Designing a nanobody against a Knr4/Smi1-like protein

How does a binder grip a surface where oily and charged side chains sit side by side? Burying the oily ones is rewarding, but a charge stripped of its water usually needs a new partner. That is the problem on this Knr4/Smi1-like domain-containing protein from Jeotgalibacillus, where helices and loops present leucines and a tyrosine among glutamates, an arginine and a lysine.

The target sequence: MVSDIERKLNITLPPEYVNSYPEIVEHSALYFYQDDTSVPIAQFYPAIETEAVNLFSMHETALAEELQEGMYPFAETVDGDWLCFYFDRGRLEEPQIIYVSRDQVYENQEEAIFPVASRFVDFLYMLRK

The starting binder, a 124-residue nanobody: QVQLVESGGGLVQAGDSLTLSCAASGRGSFFLVNGWFRQHPGKEREFVASILYGDDSTYYADSVKGRFTISRDDVKNMVYLQMNSLKPEDTAVYYCAADLFPGDPEDPEDYDYWGQGTQVTVSS

Here is the predicted structure of the unmutated complex.
Amino acid sequence: MVSDIERKLNITLPPEYVNSYPEIVEHSALYFYQDDTSVPIAQFYPAIETEAVNLFSMHETALAEELQEGMYPFAETVDGDWLCFYFDRGRLEEPQIIYVSRDQVYENQEEAIFPVASRFVDFLYMLRK
Amino acid sequence: QVQLVESGGGLVQAGDSLTLSCAASGRGSFFLVNGWFRQHPGKEREFVASILYGDDSTYYADSVKGRFTISRDDVKNMVYLQMNSLKPEDTAVYYCAADLFPGDPEDPEDYDYWGQGTQVTVSS
């Protein structure tokens, strides 16, 4: 199931994402905490193609909104912004985790992108229920 | 459905060693924190040991430091508690616990998943 999405996106998802996915995708009230700020998460996008909104369709949406290559939305915040995998070292390497201020991508992409974590497992440690 | 199952408990003599095992199975059985807690008769569960995924940071209650060792085998999806130099005061039901969302690794209320427990009895 997750492997079908990996094949279509031509990326290798972090093992910790694949392993935690069954729990995090069904949780409705998570937030992450960074620099004394809490960021509530509206949803983690499904990693299965049977849902209309999924990792694959959201990557296509991100490209259509002119987000740069290598950034793959996996969650959206309550404010409608994105959490993305960023494969800055290549699609087969471990991605970092970034926050994307979605409404600023078109106008000023460099200021729209904020680092969150070096690895997905580091991001998991920032999550709270 | 996640299941945690403890094994390895039993009756031993003071000074003996025992290894407890915790097998995790089922969808969503990936955890960032695994812990062992114990419950003495008539008392609340108390923290024994925990281990974090990734860097394998470990935490121990003062009463077991130097005698107990927690470890994990990610391939087998197993967590272990090696208990050495056992004392009668170690007699308790031992529970393994786990959570994806780490909080305080010593606080039992921060763990959502629990095994049913295994009895350890240490006679003098």

All structures and outcomes here are computed, and no experiment backs them. Numbering runs sequentially along each chain and follows no antibody scheme. The binder reaches the target with three loops, CDR1, CDR2 and CDR3. Each round makes substitutions in the running best, initially the starting design, and is compared with it.

Round 1. What does L100I do in CDR3?

Result: It is computed to be unfavorable, so the starting design stays. Leucine and isoleucine both rest against the target's S20 and E23. Isoleucine branches closer to the backbone, which may alter the fit, but the contacts do not explain the loss.

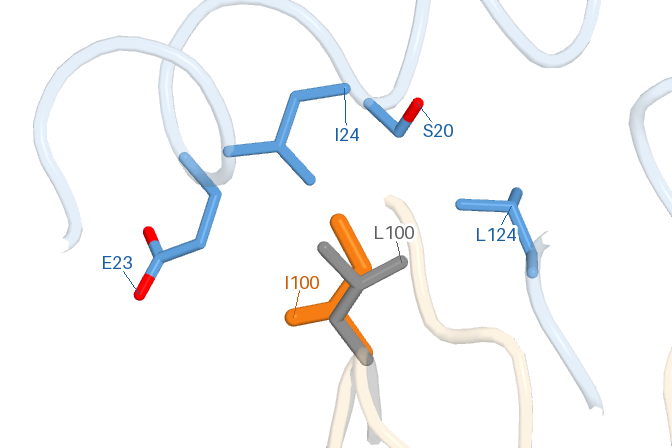
L100I near target S20, E23, I24 and L124, with the old side chain gray, the new one orange and target residues blue. The close-ups each come from a single predicted structure, whose polar contacts are dashed; the discussion ignores those that don't recur across predictions.

Round 2. How do R27F in CDR1 and F101V in CDR3 fare together?

Result: They bring a large predicted loss and are dropped. Binder R27 forms a salt bridge with target E26, while binder F101 lies against the target's I24, H27, L30, L127 and K129. The variant cannot be placed reliably. Phenylalanine has no charge for the bridge and valine has much less reach than a ring, so either could be responsible.

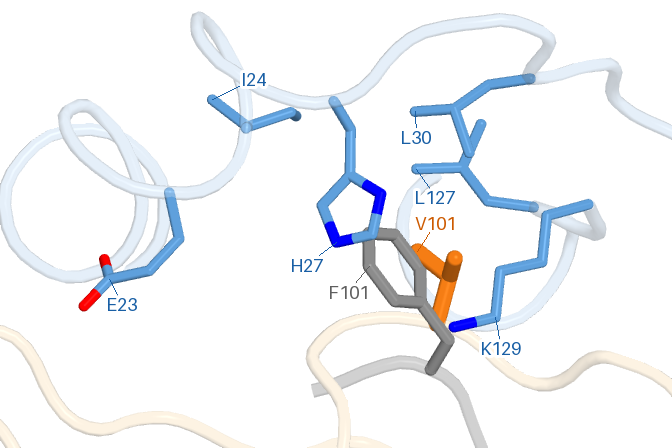
F101V with target E23, I24, H27, L30, L127 and K129.

Round 3. What happens with L32Y in CDR1?

Result: The calculation strongly disfavors it. The binder's leucine sits against target L124 and Y125, and with tyrosine the model finds no dependable arrangement of the complex. A long, rigid ring with a polar tip may be too much for this hydrophobic spot. Leucine stays.

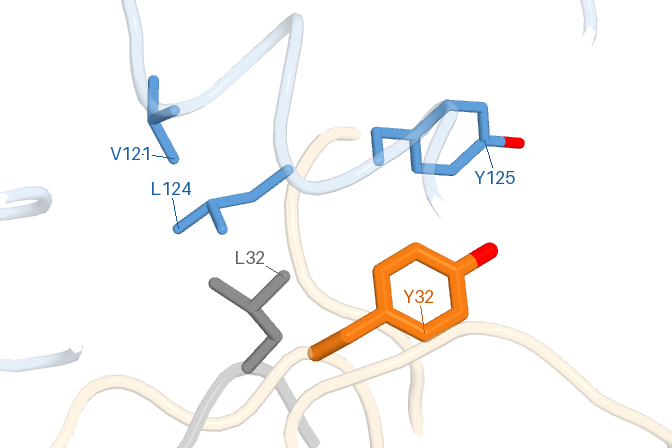
L32Y beside target V121, L124 and Y125.

Round 4. What comes of L52R in CDR2 with G103N in CDR3?

Result: The pair comes out ahead in the prediction and enters the running best. Arginine leans on target Y125 as leucine did, plausibly using its long hydrocarbon stem. Neither glycine nor asparagine at 103 holds a consistent contact. Elsewhere, binder F30 now reaches target L124 and binder L100 reaches target I24. The interface may have settled more snugly, though neither substitution can be credited alone.

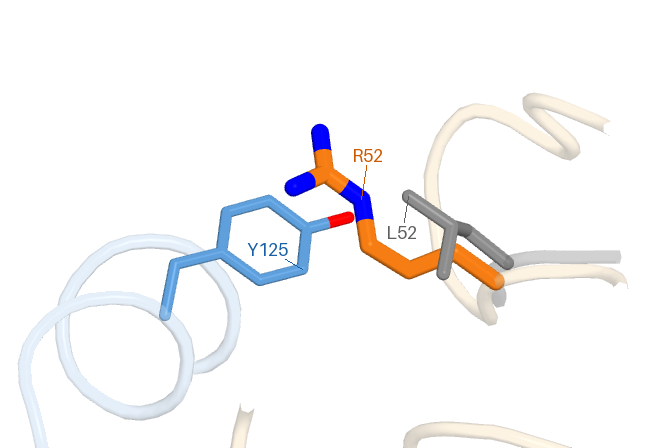
L52R next to target Y125.

Round 5. What about L32I in CDR1 combined with L100I in CDR3?

Result: This is a predicted gain, and both are carried forward. Binder I32 keeps leucine's contacts with target L124 and Y125. Binder I100 keeps target S20 and E23 but lets go of I24, and binder F30 loses target L124. These contacts do not account for the gain. Since L100I alone fell behind in round 1, L32I is a tempting explanation, but the surrounding design has also changed since then.

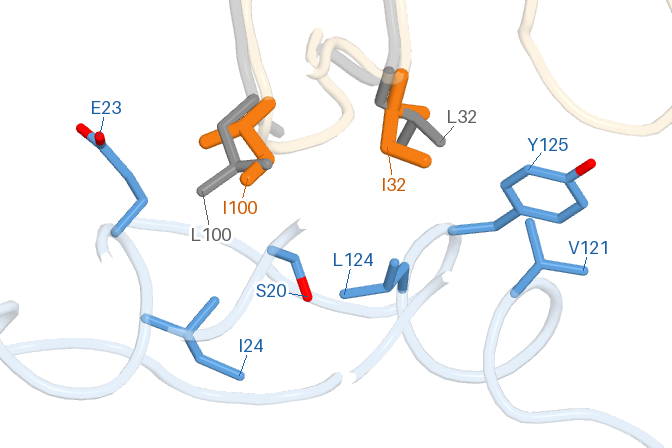
L100I and L32I with target S20, E23, I24, V121, L124 and Y125.

Round 6. Where do Y53R in CDR2 and F101L in CDR3 lead?

Result: They come out far behind in the prediction and are discarded. Binder Y53 hydrogen-bonds to target E16, lies against E16 and V121, and makes a backbone hydrogen bond with Y125. Binder F101 covers its earlier partners plus target E23. With both rings replaced, the binder's position becomes uncertain. Arginine could in principle pair with E16 and leucine is still hydrophobic, but together they do not appear to stand in for the flat aromatic surfaces.

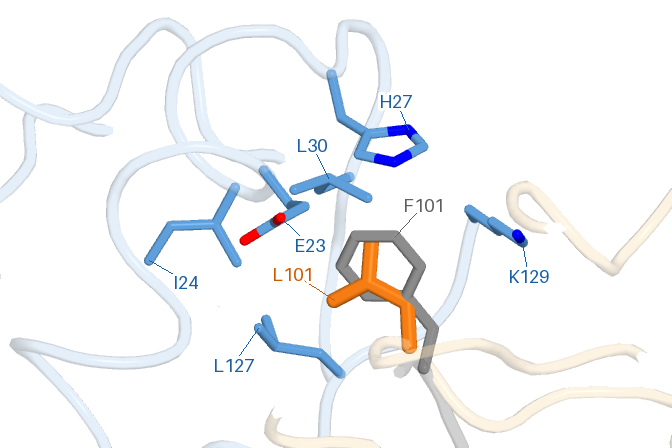
F101L among target E23, I24, H27, L30, L127 and K129.

Round 7. What is the effect of G54V in CDR2 and D110E in CDR3?

Result: The pair is computed to be very unfavorable and is not kept. Binder G54 only grazes target V121 and Y125, and binder D110 has a backbone hydrogen bond with target K129. No trustworthy complex emerges after the change. Valine might crowd the interface or strain a turn that suits glycine, while the longer glutamate might disturb CDR3.

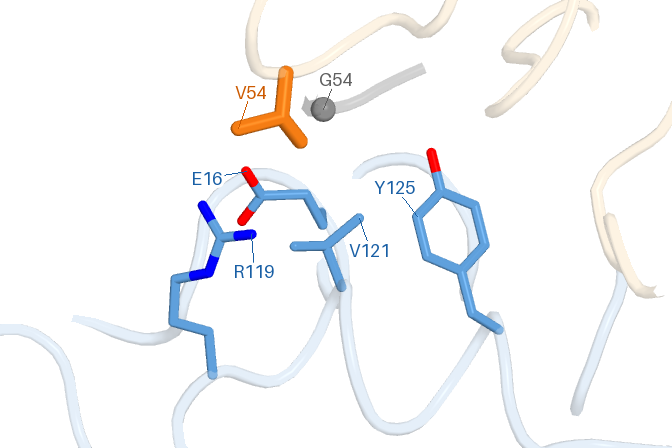
G54V near target E16, R119, V121 and Y125.

Round 8. How does the binder respond to I32T in CDR1 and Y53V in CDR2?

Result: The predicted loss is large, leaving the running best unchanged. The model cannot settle on a placement. Threonine offers less hydrophobic surface than isoleucine to target L124 and Y125, and valine lacks both the ring that met target V121 and a side chain able to hydrogen-bond to E16. Both changes plausibly weaken the same end of the site.

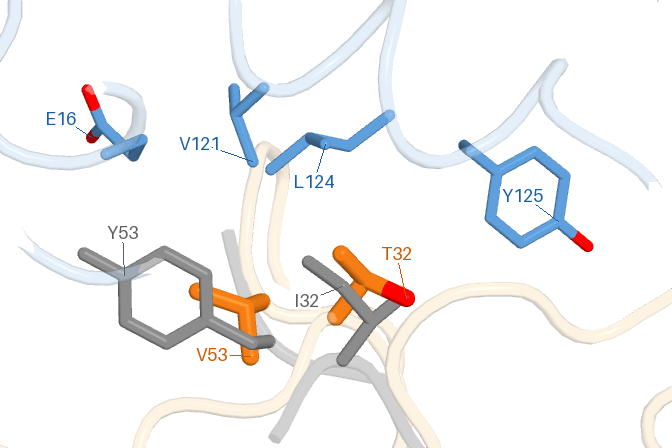
I32T and Y53V with target E16, V121, L124 and Y125.

Round 9. What follows from F30I in CDR1 and F101H in CDR3?

Result: Both are set aside, as the calculation heavily disfavors the pair. Binder F30 spans target E16, N19 and S20, and F101 occupies the patch around target I24, L30 and L127. The new contacts are unknown because the modelled complex is unreliable. Isoleucine gives up a broad face, and histidine, although aromatic, is smaller and more polar than phenylalanine. Either could matter.

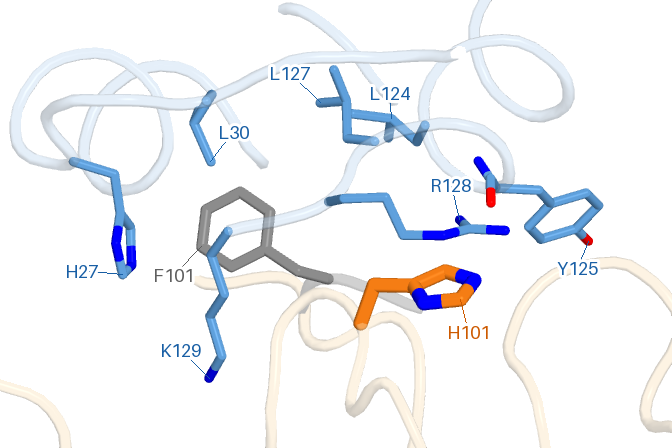
F101H with target H27, L30, L124, Y125, L127, R128 and K129.

Round 10. What does P102V do in CDR3?

Result: It is favored by the calculation and joins the running best. Proline touches target Y125, whereas valine has no lasting contact with the target. However, the neighboring binder N103, introduced in round 4, now hydrogen-bonds to target R128. Removing proline's ring probably frees the backbone to bring the asparagine into position, so a substitution may help through its neighbor.

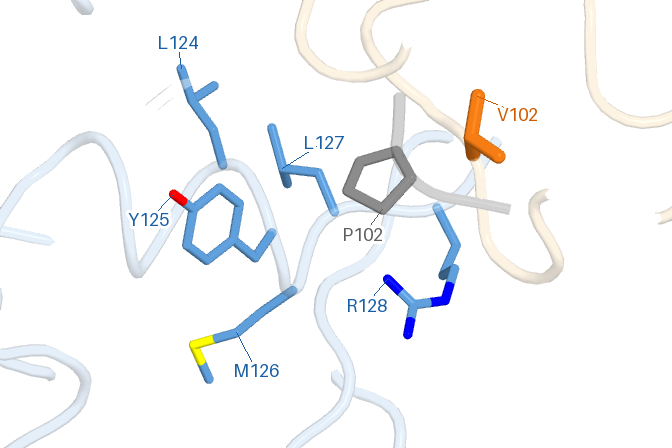
P102V alongside target L124, Y125, M126, L127 and R128.

Round 11. How do G54R in CDR2 and I100N in CDR3 compare with the running best?

Result: They fall far behind in the prediction and are not adopted. Where glycine only brushed the surface, binder R54 forms salt bridges with target E16 and E94, though it also nears the positive R119. Binder N100 trades isoleucine's packing against target S20 and E23 for a hydrogen bond to E23, and binder V33 gains contact with target Y125. Meanwhile, binder Y53 loses its hydrogen bond to E16 and its contact with V121, and binder Y113 loses its hydrogen bond to E23. The newcomers seem to compete for glutamates that the tyrosines already served.

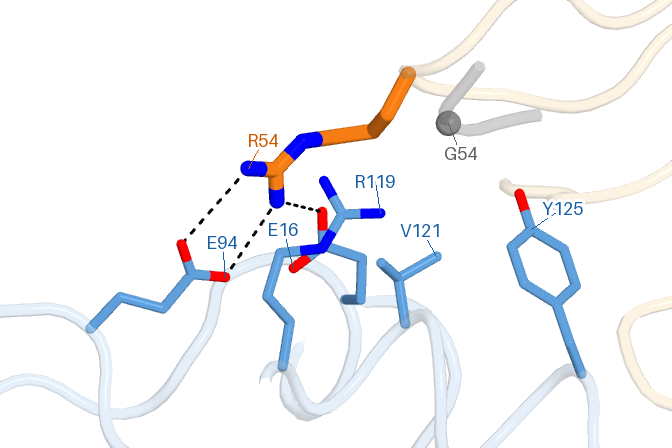
G54R with target E16, E94, R119, V121 and Y125.

Round 12. What happens when CDR3 takes both I100R and F101M?

Result: A large loss is predicted, so I100 and F101 remain. The binder has no well-defined placement in the model. Arginine could complement target E23 but is much longer than the isoleucine resting on S20 and E23. Flexible methionine may cover the patch around target I24 and L127 less well than a rigid ring. Their effects cannot be separated.

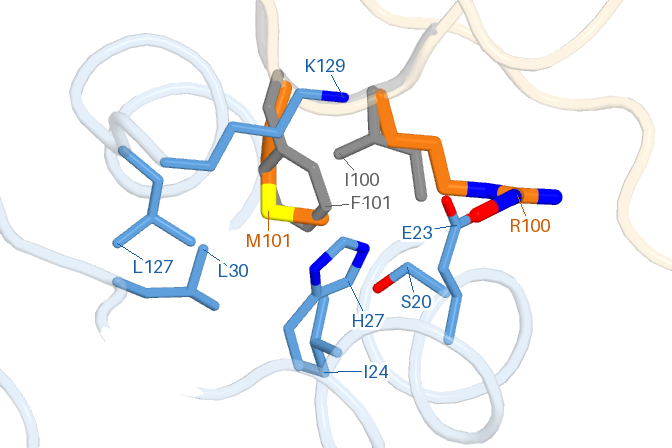
F101M and I100R with target S20, E23, I24, H27, L30, L127 and K129.

Round 13. What about R52H in CDR2 together with F101Y in CDR3?

Result: The combination is computed to be strongly unfavorable and is dropped. Histidine makes only glancing contact with target Y125, where arginine lay against it. Binder Y101 retains all of phenylalanine's partners and adds contact and a hydrogen bond with target E23. The weaker contact at 52 may be the cost, or the new hydroxyl may be poorly accommodated despite its bond.

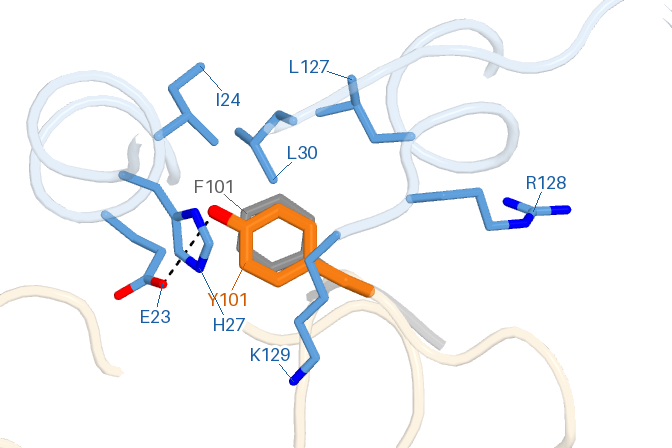
F101Y among target E23, I24, H27, L30, L127, R128 and K129.

Round 14. What does R52Y do on its own in CDR2?

Result: It comes out far behind in the prediction, and arginine stays. Both side chains contact target Y125, so the contacts offer no explanation. Leucine and arginine have each served here, while both variants with a ring did badly, which suggests that the position prefers a flexible, nonaromatic side chain.

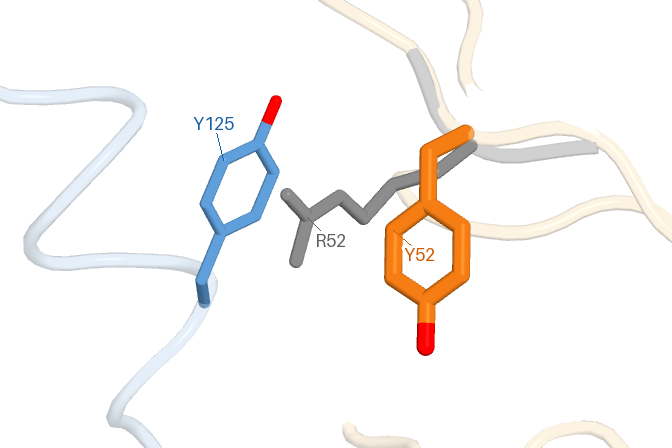
R52Y next to target Y125.

Round 15. How do G28R in CDR1 and D55G in CDR2 fare?

Result: The calculation disfavors them by a wide margin, and neither is kept. Binder G28 has no regular partner, whereas arginine meets target P22 and forms a salt bridge with E26. Position 55 skims target Y125 before and after. The contacts leave the loss unexplained, though removing one glycine and adding another could reshape the loops.

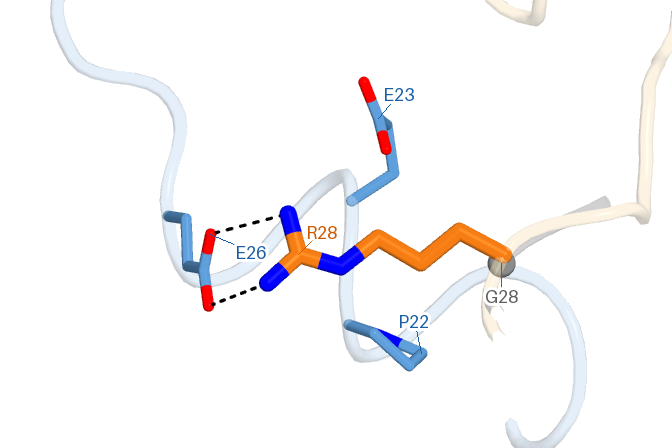
G28R near target P22, E23 and E26.

The best design overall comes from round 10 and carries L32I, L52R, L100I, P102V and G103N. Its interface is confidently modelled, and it comes out far ahead of the start in the prediction.

Its sequence: QVQLVESGGGLVQAGDSLTLSCAASGRGSFFIVNGWFRQHPGKEREFVASIRYGDDSTYYADSVKGRFTISRDDVKNMVYLQMNSLKPEDTAVYYCAADIFVNDPEDPEDYDYWGQGTQVTVSS

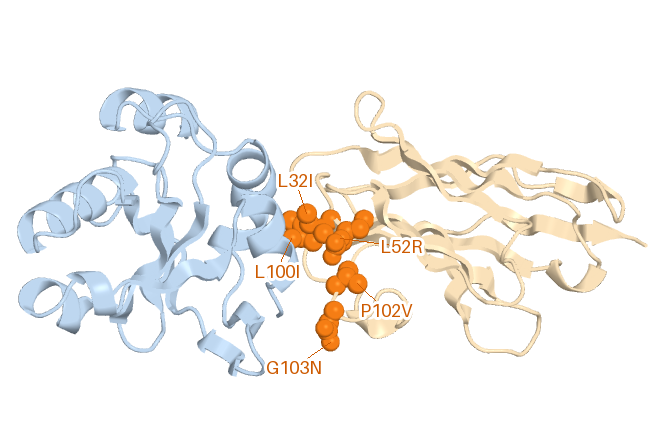
The whole final complex, with the target pale blue, the binder pale orange and side chains that differ from the start as orange spheres.

What does this target want from a binder? The predictions favor a hydrophobic center with polar partners around it. In the preferred design, binder F101 covers the target's I24, H27, L30, L127 and K129, binder Y53 engages target E16, V121 and Y125, and binder F30 lies over target E16, N19 and S20. Every variant replacing one of these rings did much worse, although always alongside a second substitution.

Around them, the predictions favor leucine or isoleucine at binder positions 32 and 100, a flexible side chain such as arginine at 52, and glycine at 54. Valine at 102 is preferred to proline, apparently letting binder N103 reach target R128. Binder D99 and D112 pair with target K129, and binder Y113 hydrogen-bonds to target E23.

The calculations argue against tyrosine at binder position 32 or 52, and against trusting a new salt bridge or hydrogen bond for its own sake, especially when it takes a target glutamate from an existing partner.